# A nanobody against a bacterial glutathione S-transferase

The target is a glutathione S-transferase from Gammaproteobacteria, and the binder is a 116-residue nanobody. All structures and binding effects here are model predictions, and experiments might show otherwise.

Target sequence: MKLYYANSVCSLAVRIILHELSISCEYEAVNLKTKQTETGTDYLKVNPKGSVPALVLNNSEVLTENAVILQYLADINYAVELLPPVGEISRYRTLEWLNFVSTDLHRYCAPLFWSKFSDETKNTVFTPILKKKLLVVDTHLQDNKFLMGNRFTLGDGYLFVILIWLAKLKVDMNEWPNLSRYFSDMKQCKSVQKALEEEGLTNL

Starting nanobody: QVQLQESGGGLVQAGGSLRLSCAASGNTDDIIRSGWYRQAPGKEREFVAGIFRGEIFYADSVKGRFTISRDNAKNTVYLQMNSLKPEDTAVYYCAAGLRDASEMYWGQGTQVTVSS

Structure prediction before any mutation:
């Protein structure tokens, strides 16, 4: 398998999960501005949507969409600790969190990095909504070590990437004490440490 | 590479017990995930029980009736099946995930038939 990624974007969640599964993967970086891969390939020929991640499977098929790739990797490895079995409600509670992170948190956090939006738009539209959604997560983490309780699951891998983005945006994490504790705890996970080292993100 | 061989299947009356065994050979030190799966006729393969990094997991349908265990000296994983029901009738497969492998390894399967 080969993962097309970019530094510190949502594809980092796939890298974390690959290390949680203890499975090997090739990695190829993509310049998201030029759409060139590190080996000089036109990335739009790999993924016409132009985004990362993209996972090249052993049969040469290309799977895209971050949350879908995470589910695929858990399911083909039968990793019921990361994603519970089909038909059990806990699977769909895991997917609820994964979907919330991949849409609500990602959608309102990513625009804060875009130069196309004014500071006024960021501060009056995106930031207030993002803060309300972060409060939902912070309140939940008061009584839970991870999103699904005491066990790391797929949603945690993706949530951690959102928290990296908040750190890069210099968001004051003291507003969310449980998320702040959660971020510190996640940085102690060996899979997370390995993923951070591989992307040069060890100064967080 | 590993090879997995299931044994201990058979015919049993409802309420009875069976113990399945899965003997592993080859690169057994690289096994990081062990589990049991089952497939009834006309149905998809489903998770039964597993061990990942010393932590044990059960499907909701077998909790309290089935017990998974491992004998490291014999490289063997067991499934103790108690209070068996007709709906437990299936082919039971042993599976292993190896460190740095991208796919699971499977045994040939053993038939369990629970008569009413």
């Amino acid at each position: 398998m080969k993962l097309y990624y970019a530094n510190s974007v949502c594809s980092l969640a796939v890298r974390i999960i690959l290390h949680e599964l203890s499975i090997s993967c090739e990695y190829e970086a993509v310049n998201l501005k030029t759409k060139q891969t590190e080996t000089g390939t036109d990335y739009l020929k790999v993924n016409p949507k132009g985004s990362v991640p993209a996972l090249v499977l052993n049969n040469s098929e290309v799977l895209t969409e971050n949350a879908v790739i995470l589910q695929y990797l858990a399911d083909i490895n039968y990793a019921v600790e990361l994603l519970p079995p089909v038909g059990e409600i806990s699977r769909y509670r895991t997917l609820e969190w994964l979907n919330f992170v991949s849409t609500d948190l990602h959608r309102y956090c990513a625009p804060l990095f875009w130069s196309k939006f004014s500071d006024e738009t960021k501060n009056t539209v995106f930031t207030p909504i993002l803060k309300k959604k972060l409060l939902v997560v912070d309140t939940h983490l008061q009584d839970n070590k991870f999103l699904m309780g005491n066990r790391f699951t797929l949603g945690d891998g993706y949530l951690f990437v959102i928290l990296i983005w908040l750190a890069k945006l210099k968001v004051d994490m003291n507003e969310w004490p449980n998320l702040s504790r959660y971020f510190s705890d996640m940085k102690q996970c060996k899979s997370v440490q390995k993923a951070l080292e591989e992307e040069g993100l060890t100064n967080l | 590479q590993v090879q997995l061989q299931e044994s201990g299947g058979g015919l049993v009356q409802a309420g009875g017990s069976l113990r399945l065994s899965c003997a592993a050979s080859g690169n057994t030190d690289d096994i990081i995930r062990s589990g049991w799966y089952r497939q009834a006729p006309g149905k998809e393969r489903e998770f039964v029980a597993g061990i990942f990094r010393g932590e044990i997991f059960y499907a909701d349908s077998v909790k309290g009736r089935f017990t998974i265990s491992r004998d490291n000296a014999k490289n063997t994983v067991y499934l103790q099946m108690n209070s068996l029901k007709p709906e437990d009738t299936a082919v039971y497969y042993c599976a292993a995930g190896l460190r740095d492998a991208s796919e699971m390894y499977w045994g040939q399967g053993t038939q369990v038939t629970v008569s009413s």

The site spans two helix ends and neighbouring loops, mainly target residues 19–24 and 76–81, flanked by M1, P85, E88 and R151. It mixes exposed backbone, charged side chains and a hydrophobic patch around Y78 and V80. Numbering is sequential along each chain rather than by an antibody scheme. Every substitution is in the nanobody and is made on the working design, the best so far.

## Round 1: F52Y

In CDR2, F52 rests against target E81. The model says F52Y leaves the interface about as strong as before. Tyrosine keeps that contact and hydrogen-bonds to the backbone of target E20, perhaps only repaying the cost of taking its hydroxyl out of water. The starting design stays.

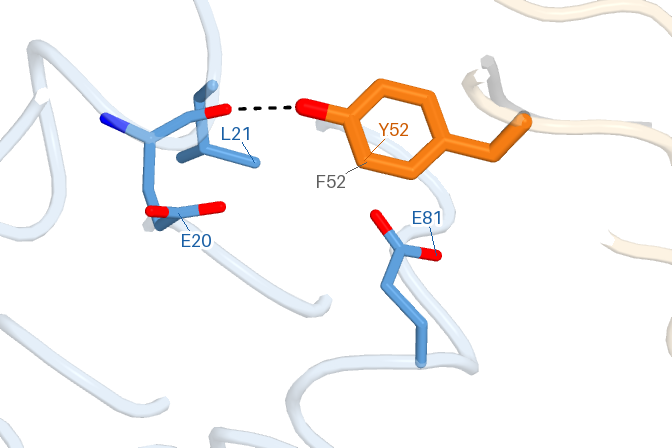
F52Y near target E20, L21 and E81, with the old side chain gray, the new one orange and target residues blue. In every panel, a dashed line is a polar contact in that particular model; the description keeps to bonds found in a majority of the models.

## Round 2: E103G

E103, in CDR3, only grazes target N58. The bottom line on E103G is improved predicted binding, and it is kept.

The backbone of G103 now hydrogen-bonds to target N77, and nanobody S102 switches its bond from target N58 to N77. Framework Y37 loses its bond to the backbone of target Y78. Removing the side chain plausibly lets the loop settle against N77.

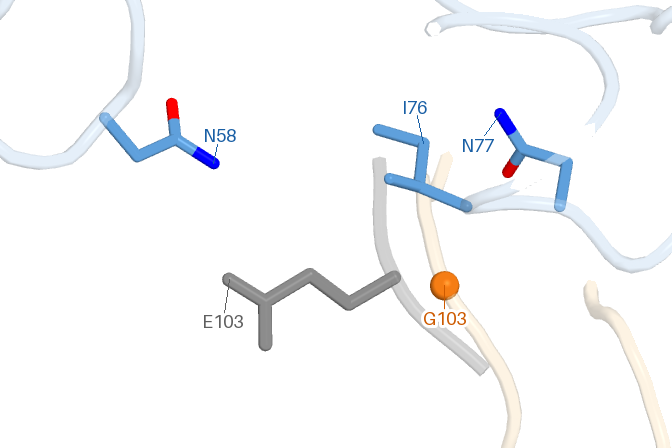
E103G with target N58, I76 and N77.

## Round 3: F52R, A59L, D100T and S102D

F52 lies on target E81, and A59 brushes target E88. In CDR3, D100 pairs backbone to backbone with target S22, while S102 bonds to target N77. This variant is predicted to bind much less strongly and is dropped.

R52 gains a salt bridge to target E81, and L59 stays peripheral. T100 has no steady contact, D102 turns toward target M1 and N58, and G103 loses target N77. A displaced CDR3 may outweigh the new salt bridge, though no single substitution can be blamed.

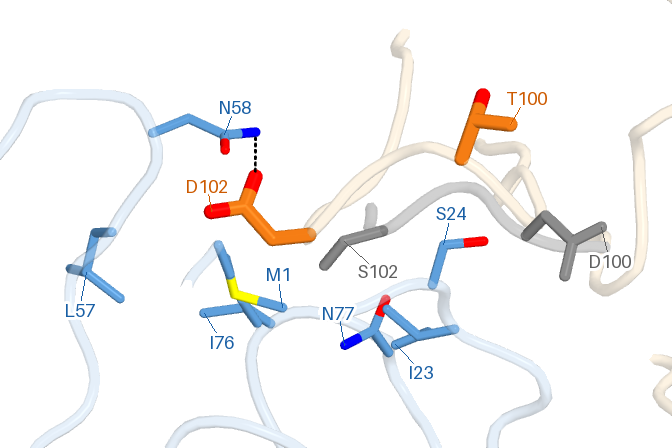
S102D and D100T near target M1, S24, N58 and N77.

## Round 4: R33K and G103Q

R33, in CDR1, forms a salt bridge with target E81, bonds to the backbone of N77 and leans on A79. G103 also bonds to target N77. Relative to the working design, the pair makes the predicted interaction far weaker, so it is discarded.

K33 keeps the salt bridge and backbone bonding but leaves target A79. Q103 scarcely reaches target N77, and S102 loses its bond there. Lysine may be a poor stand-in for arginine's broad, flat head, or glutamine may crowd the loop.

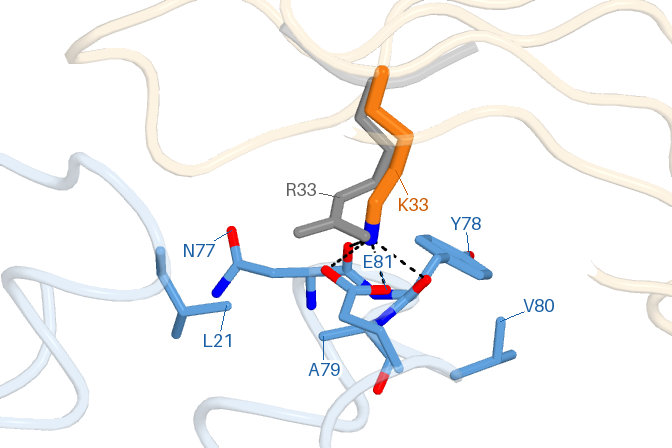
R33K among target N77, Y78, A79 and E81.

## Round 5: R33T

R33, which links target N77, A79 and E81, now changes alone. The model says R33T greatly weakens the interface, and arginine stays. The variant cannot be placed reliably on the target. Short, neutral threonine presumably offers neither the reach nor the charge that this anchor needs.

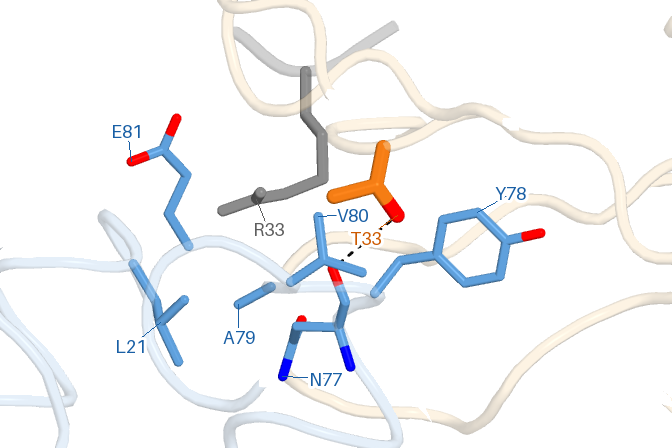
R33T with target N77, Y78, A79 and E81.

## Round 6: A59H

A59, in CDR2, makes only glancing contact with target E88. For A59H the bottom line is poorer predicted binding, and alanine is retained. Histidine lies against target E88 and hydrogen-bonds to it, but the neighbouring nanobody residue D60 stops packing there. The larger side chain may simply trade away a better-fitting contact.

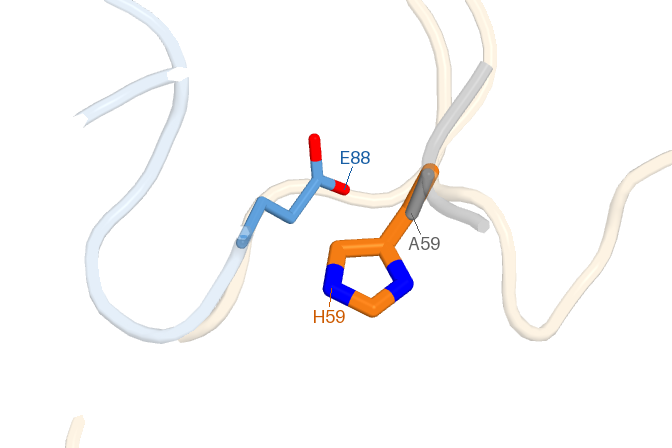
A59H beside target E88.

## Round 7: D100G and S102T

D100 holds target S22 through its backbone, and S102 bonds to target N77. The double variant is predicted to bind more strongly and becomes the working design.

G100 keeps the pairing with target S22 and adds a backbone bond to S24. T102 exchanges the bond to target N77 for packing on I76. Glycine's flexibility may help CDR3 align with the target backbone, but the two effects are not separated.

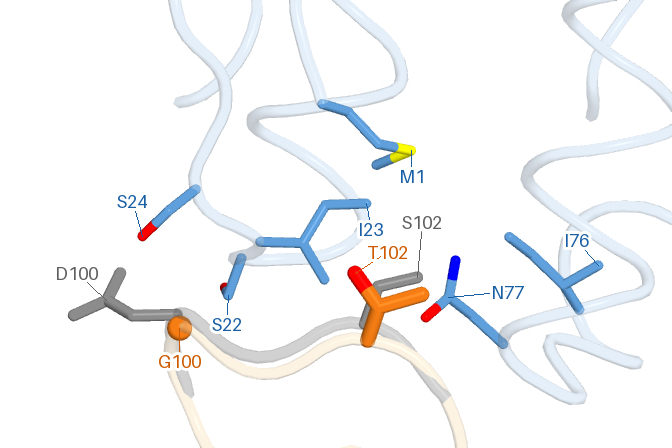
D100G and S102T near target S22, S24, I76 and N77.

## Round 8: T102V

T102 sits against target I76. Relative to the working design, T102V leaves the predicted interaction essentially unchanged and is not adopted. Valine, similar in shape but without the hydroxyl, touches target M1 as well as I76. The threonine hydroxyl therefore seems dispensable here.

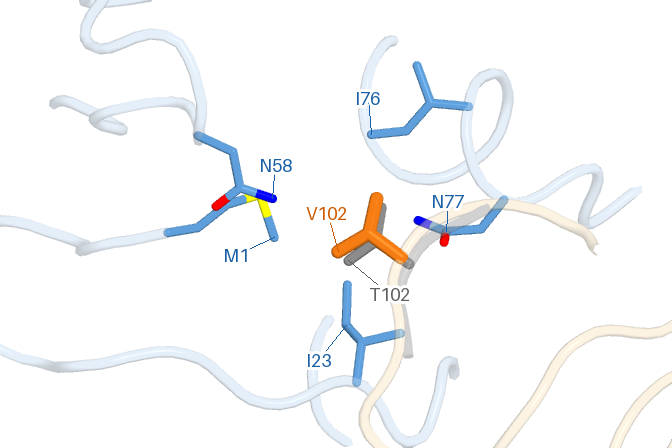
T102V with target M1, I76 and N77.

## Round 9: I32M, R33N, G103I and M104T

I32 skims target L21 and S22, and R33 spans target N77, A79 and E81. G103 bonds to target N77, while M104 covers target Y78. The model says these substitutions severely weaken the interface, and none is kept. No dependable binding arrangement emerges. Losing arginine could suffice, as round 5 suggests, and isoleucine may also crowd CDR3.

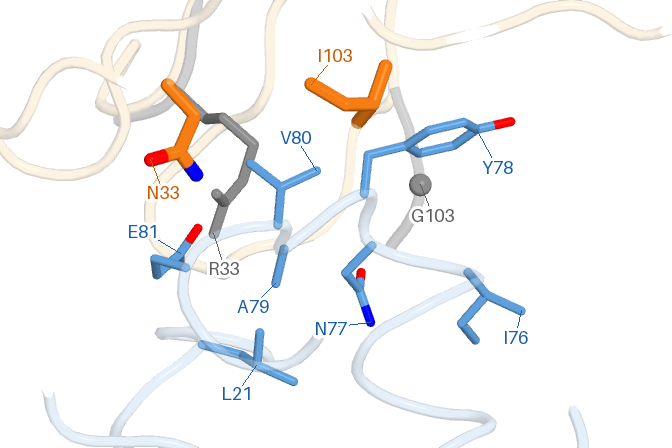
R33N and G103I laid onto the earlier design's pose, near target N77, A79 and E81.

## Round 10: F52N and F57P

F52 contacts target E81, while F57, also in CDR2, lies across target V80, E81 and R151. The bottom line is much poorer predicted binding, so both phenylalanines stay.

N52 hydrogen-bonds to target E81, but P57 reaches only V80. A polar bond apparently cannot replace the lost aromatic surface, and proline may also distort the strand.

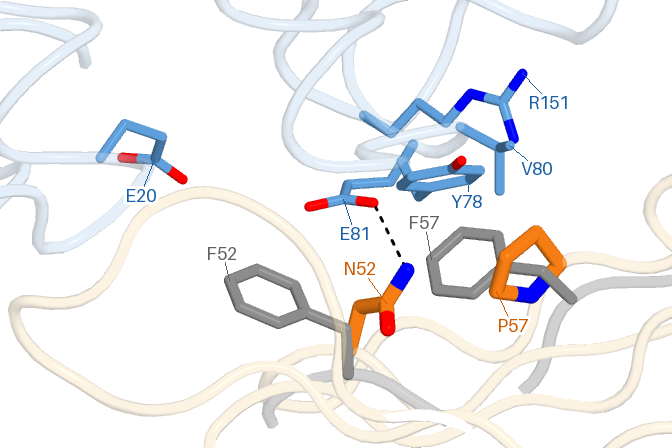
F57P and F52N near target V80, E81 and R151.

## Round 11: R33A, F52L, R53Y and E55R

R33 and F52 both engage target E81. In CDR2, R53 bonds to target S22, and E55 forms a salt bridge with target R151. The variant is expected to bind far less strongly and is set aside.

Its position on the target is uncertain. Both salt-bridging side chains are gone, and R55 would put a positive charge near target R151, so several causes are plausible.

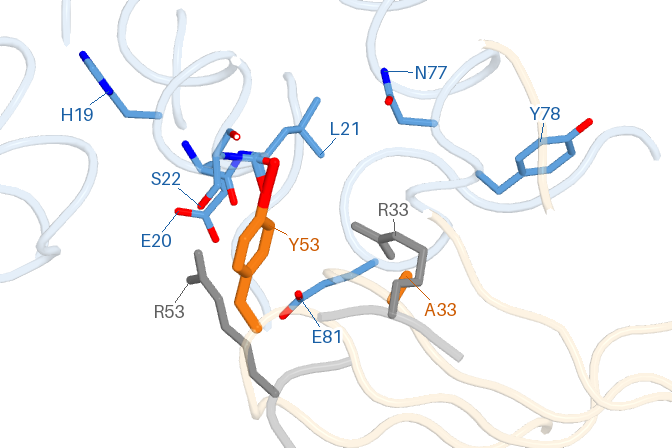
R53Y and R33A near target E20, S22, N77 and E81.

## Round 12: R53Y, F57Q, R99N and M104W

R53 bonds to target S22, which R99 in CDR3 only brushes. F57 covers target V80, E81 and R151, and M104 meets target Y78. Relative to the working design, this set makes the predicted interaction much weaker and is rejected.

Again no reliable complex is found, although R33 remains. The arginine anchor evidently needs support from its surroundings, but the damaging substitution cannot be singled out.

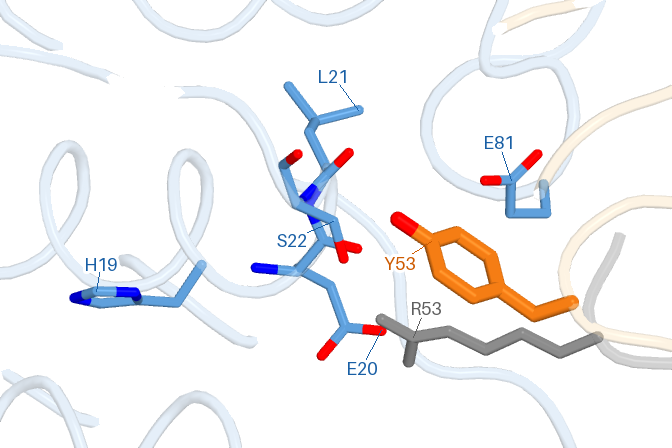
R53Y laid onto the earlier design's pose, near target E20, L21 and S22.

## Round 13: I32L, F52Y, A101E and T102S

I32 lightly touches target L21 and S22, as A101 in CDR3 does target I23 and N77. F52 rests on target E81, and T102 on target I76. The model says the combination strengthens the interface, and all four substitutions are carried forward.

Y52 bonds to the backbone of target E20 and L21. S102 packs against target I23 and regains N77, while R33 adds a bond to the backbone of target Y78. L32 and E101 remain marginal. Since F52Y alone made little difference, the gain may come from the other substitutions or from their combined fit.

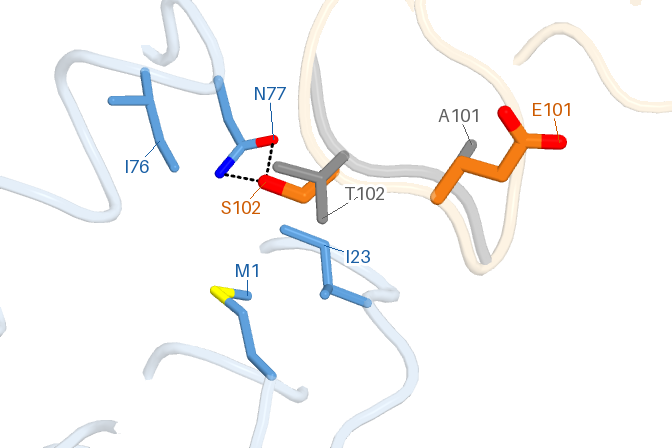
T102S and A101E with target M1, I23, I76 and N77.

## Round 14: Y52D, R53Q, E55V and S102T

Y52 engages target E20, L21 and E81, and R53 bonds to target S22. E55 pairs with target R151, while S102 contacts target I23 and N77. The bottom line here is far poorer predicted binding, and the working design stands.

D52 puts a negative charge beside target E81, Q53 loses its hydrogen bond, V55 has no lasting contact, and R33 slips off target Y78 and A79. T102 still bonds to target N77 and was accommodated earlier, so the CDR2 changes are the likelier cause.

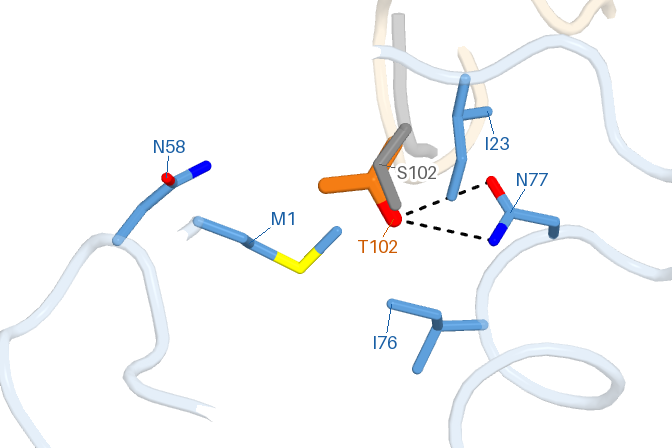
S102T near target M1, I23 and N77.

## Round 15: M104A

M104 packs against target Y78. The M104A variant is predicted to bind about as strongly, and methionine is retained. Alanine still touches target Y78, although Y52 loses its bond to target L21. A long side chain seems unnecessary, perhaps because framework Y37 and W106 also cover Y78.

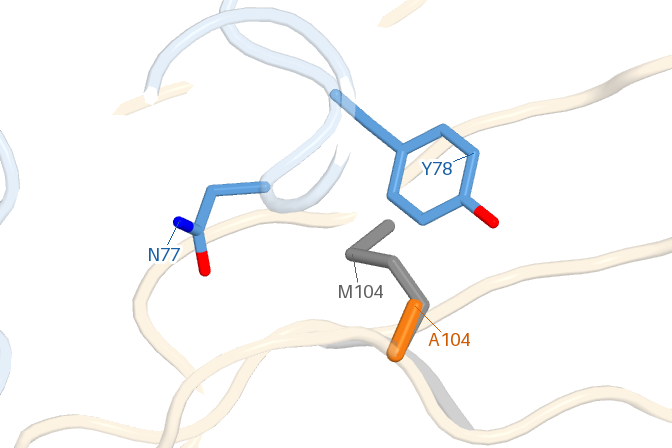
M104A beside target N77 and Y78.

## What this target wants from a binder

The best design comes from round 13 and carries I32L, F52Y, D100G, A101E and E103G, with position 102 back at serine. It is predicted to bind far better than the starting nanobody, with a confidently modelled interface.

Final nanobody: QVQLQESGGGLVQAGGSLRLSCAASGNTDDILRSGWYRQAPGKEREFVAGIYRGEIFYADSVKGRFTISRDNAKNTVYLQMNSLKPEDTAVYYCAAGLRGESGMYWGQGTQVTVSS

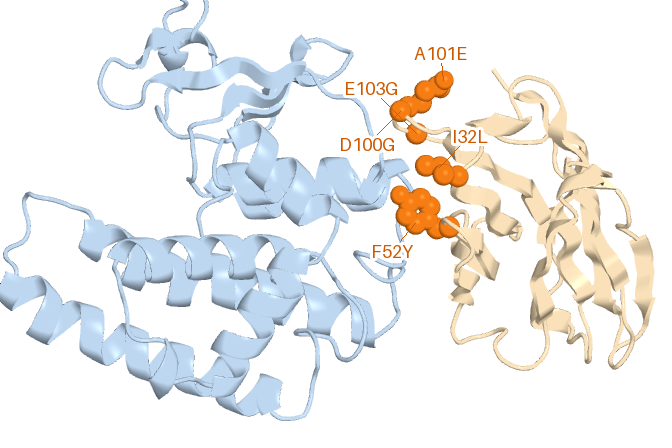
The final complex, with the target pale blue, the nanobody pale orange and side chains that differ from the start as orange spheres.

The predictions favor arginine at nanobody position 33, pairing with target E81 and bonding to the backbone of N77 and Y78. Around it they favor aromatic cover: Y37 and W106 on target Y78, F47 on target V80 and P85, phenylalanine or tyrosine at 52 on target E81, and F57 across target V80, E81 and R151. R53 facing target S22 and E55 facing target R151 complete CDR2, though neither is tested alone.

In CDR3, they favor glycine at 103 and, less directly, at 100, letting the backbone meet target N77, S22 and S24. Position 102 accepts a small serine, threonine or valine, and 104 accepts methionine or alanine.

The predictions argue against replacing R33 or enlarging A59. From combined substitutions, they also caution against bulk at 103, loss of the CDR2 aromatic rings, and like charges facing target E81 or R151. An added hydrogen bond or salt bridge appears to be worth little if the surrounding fit suffers.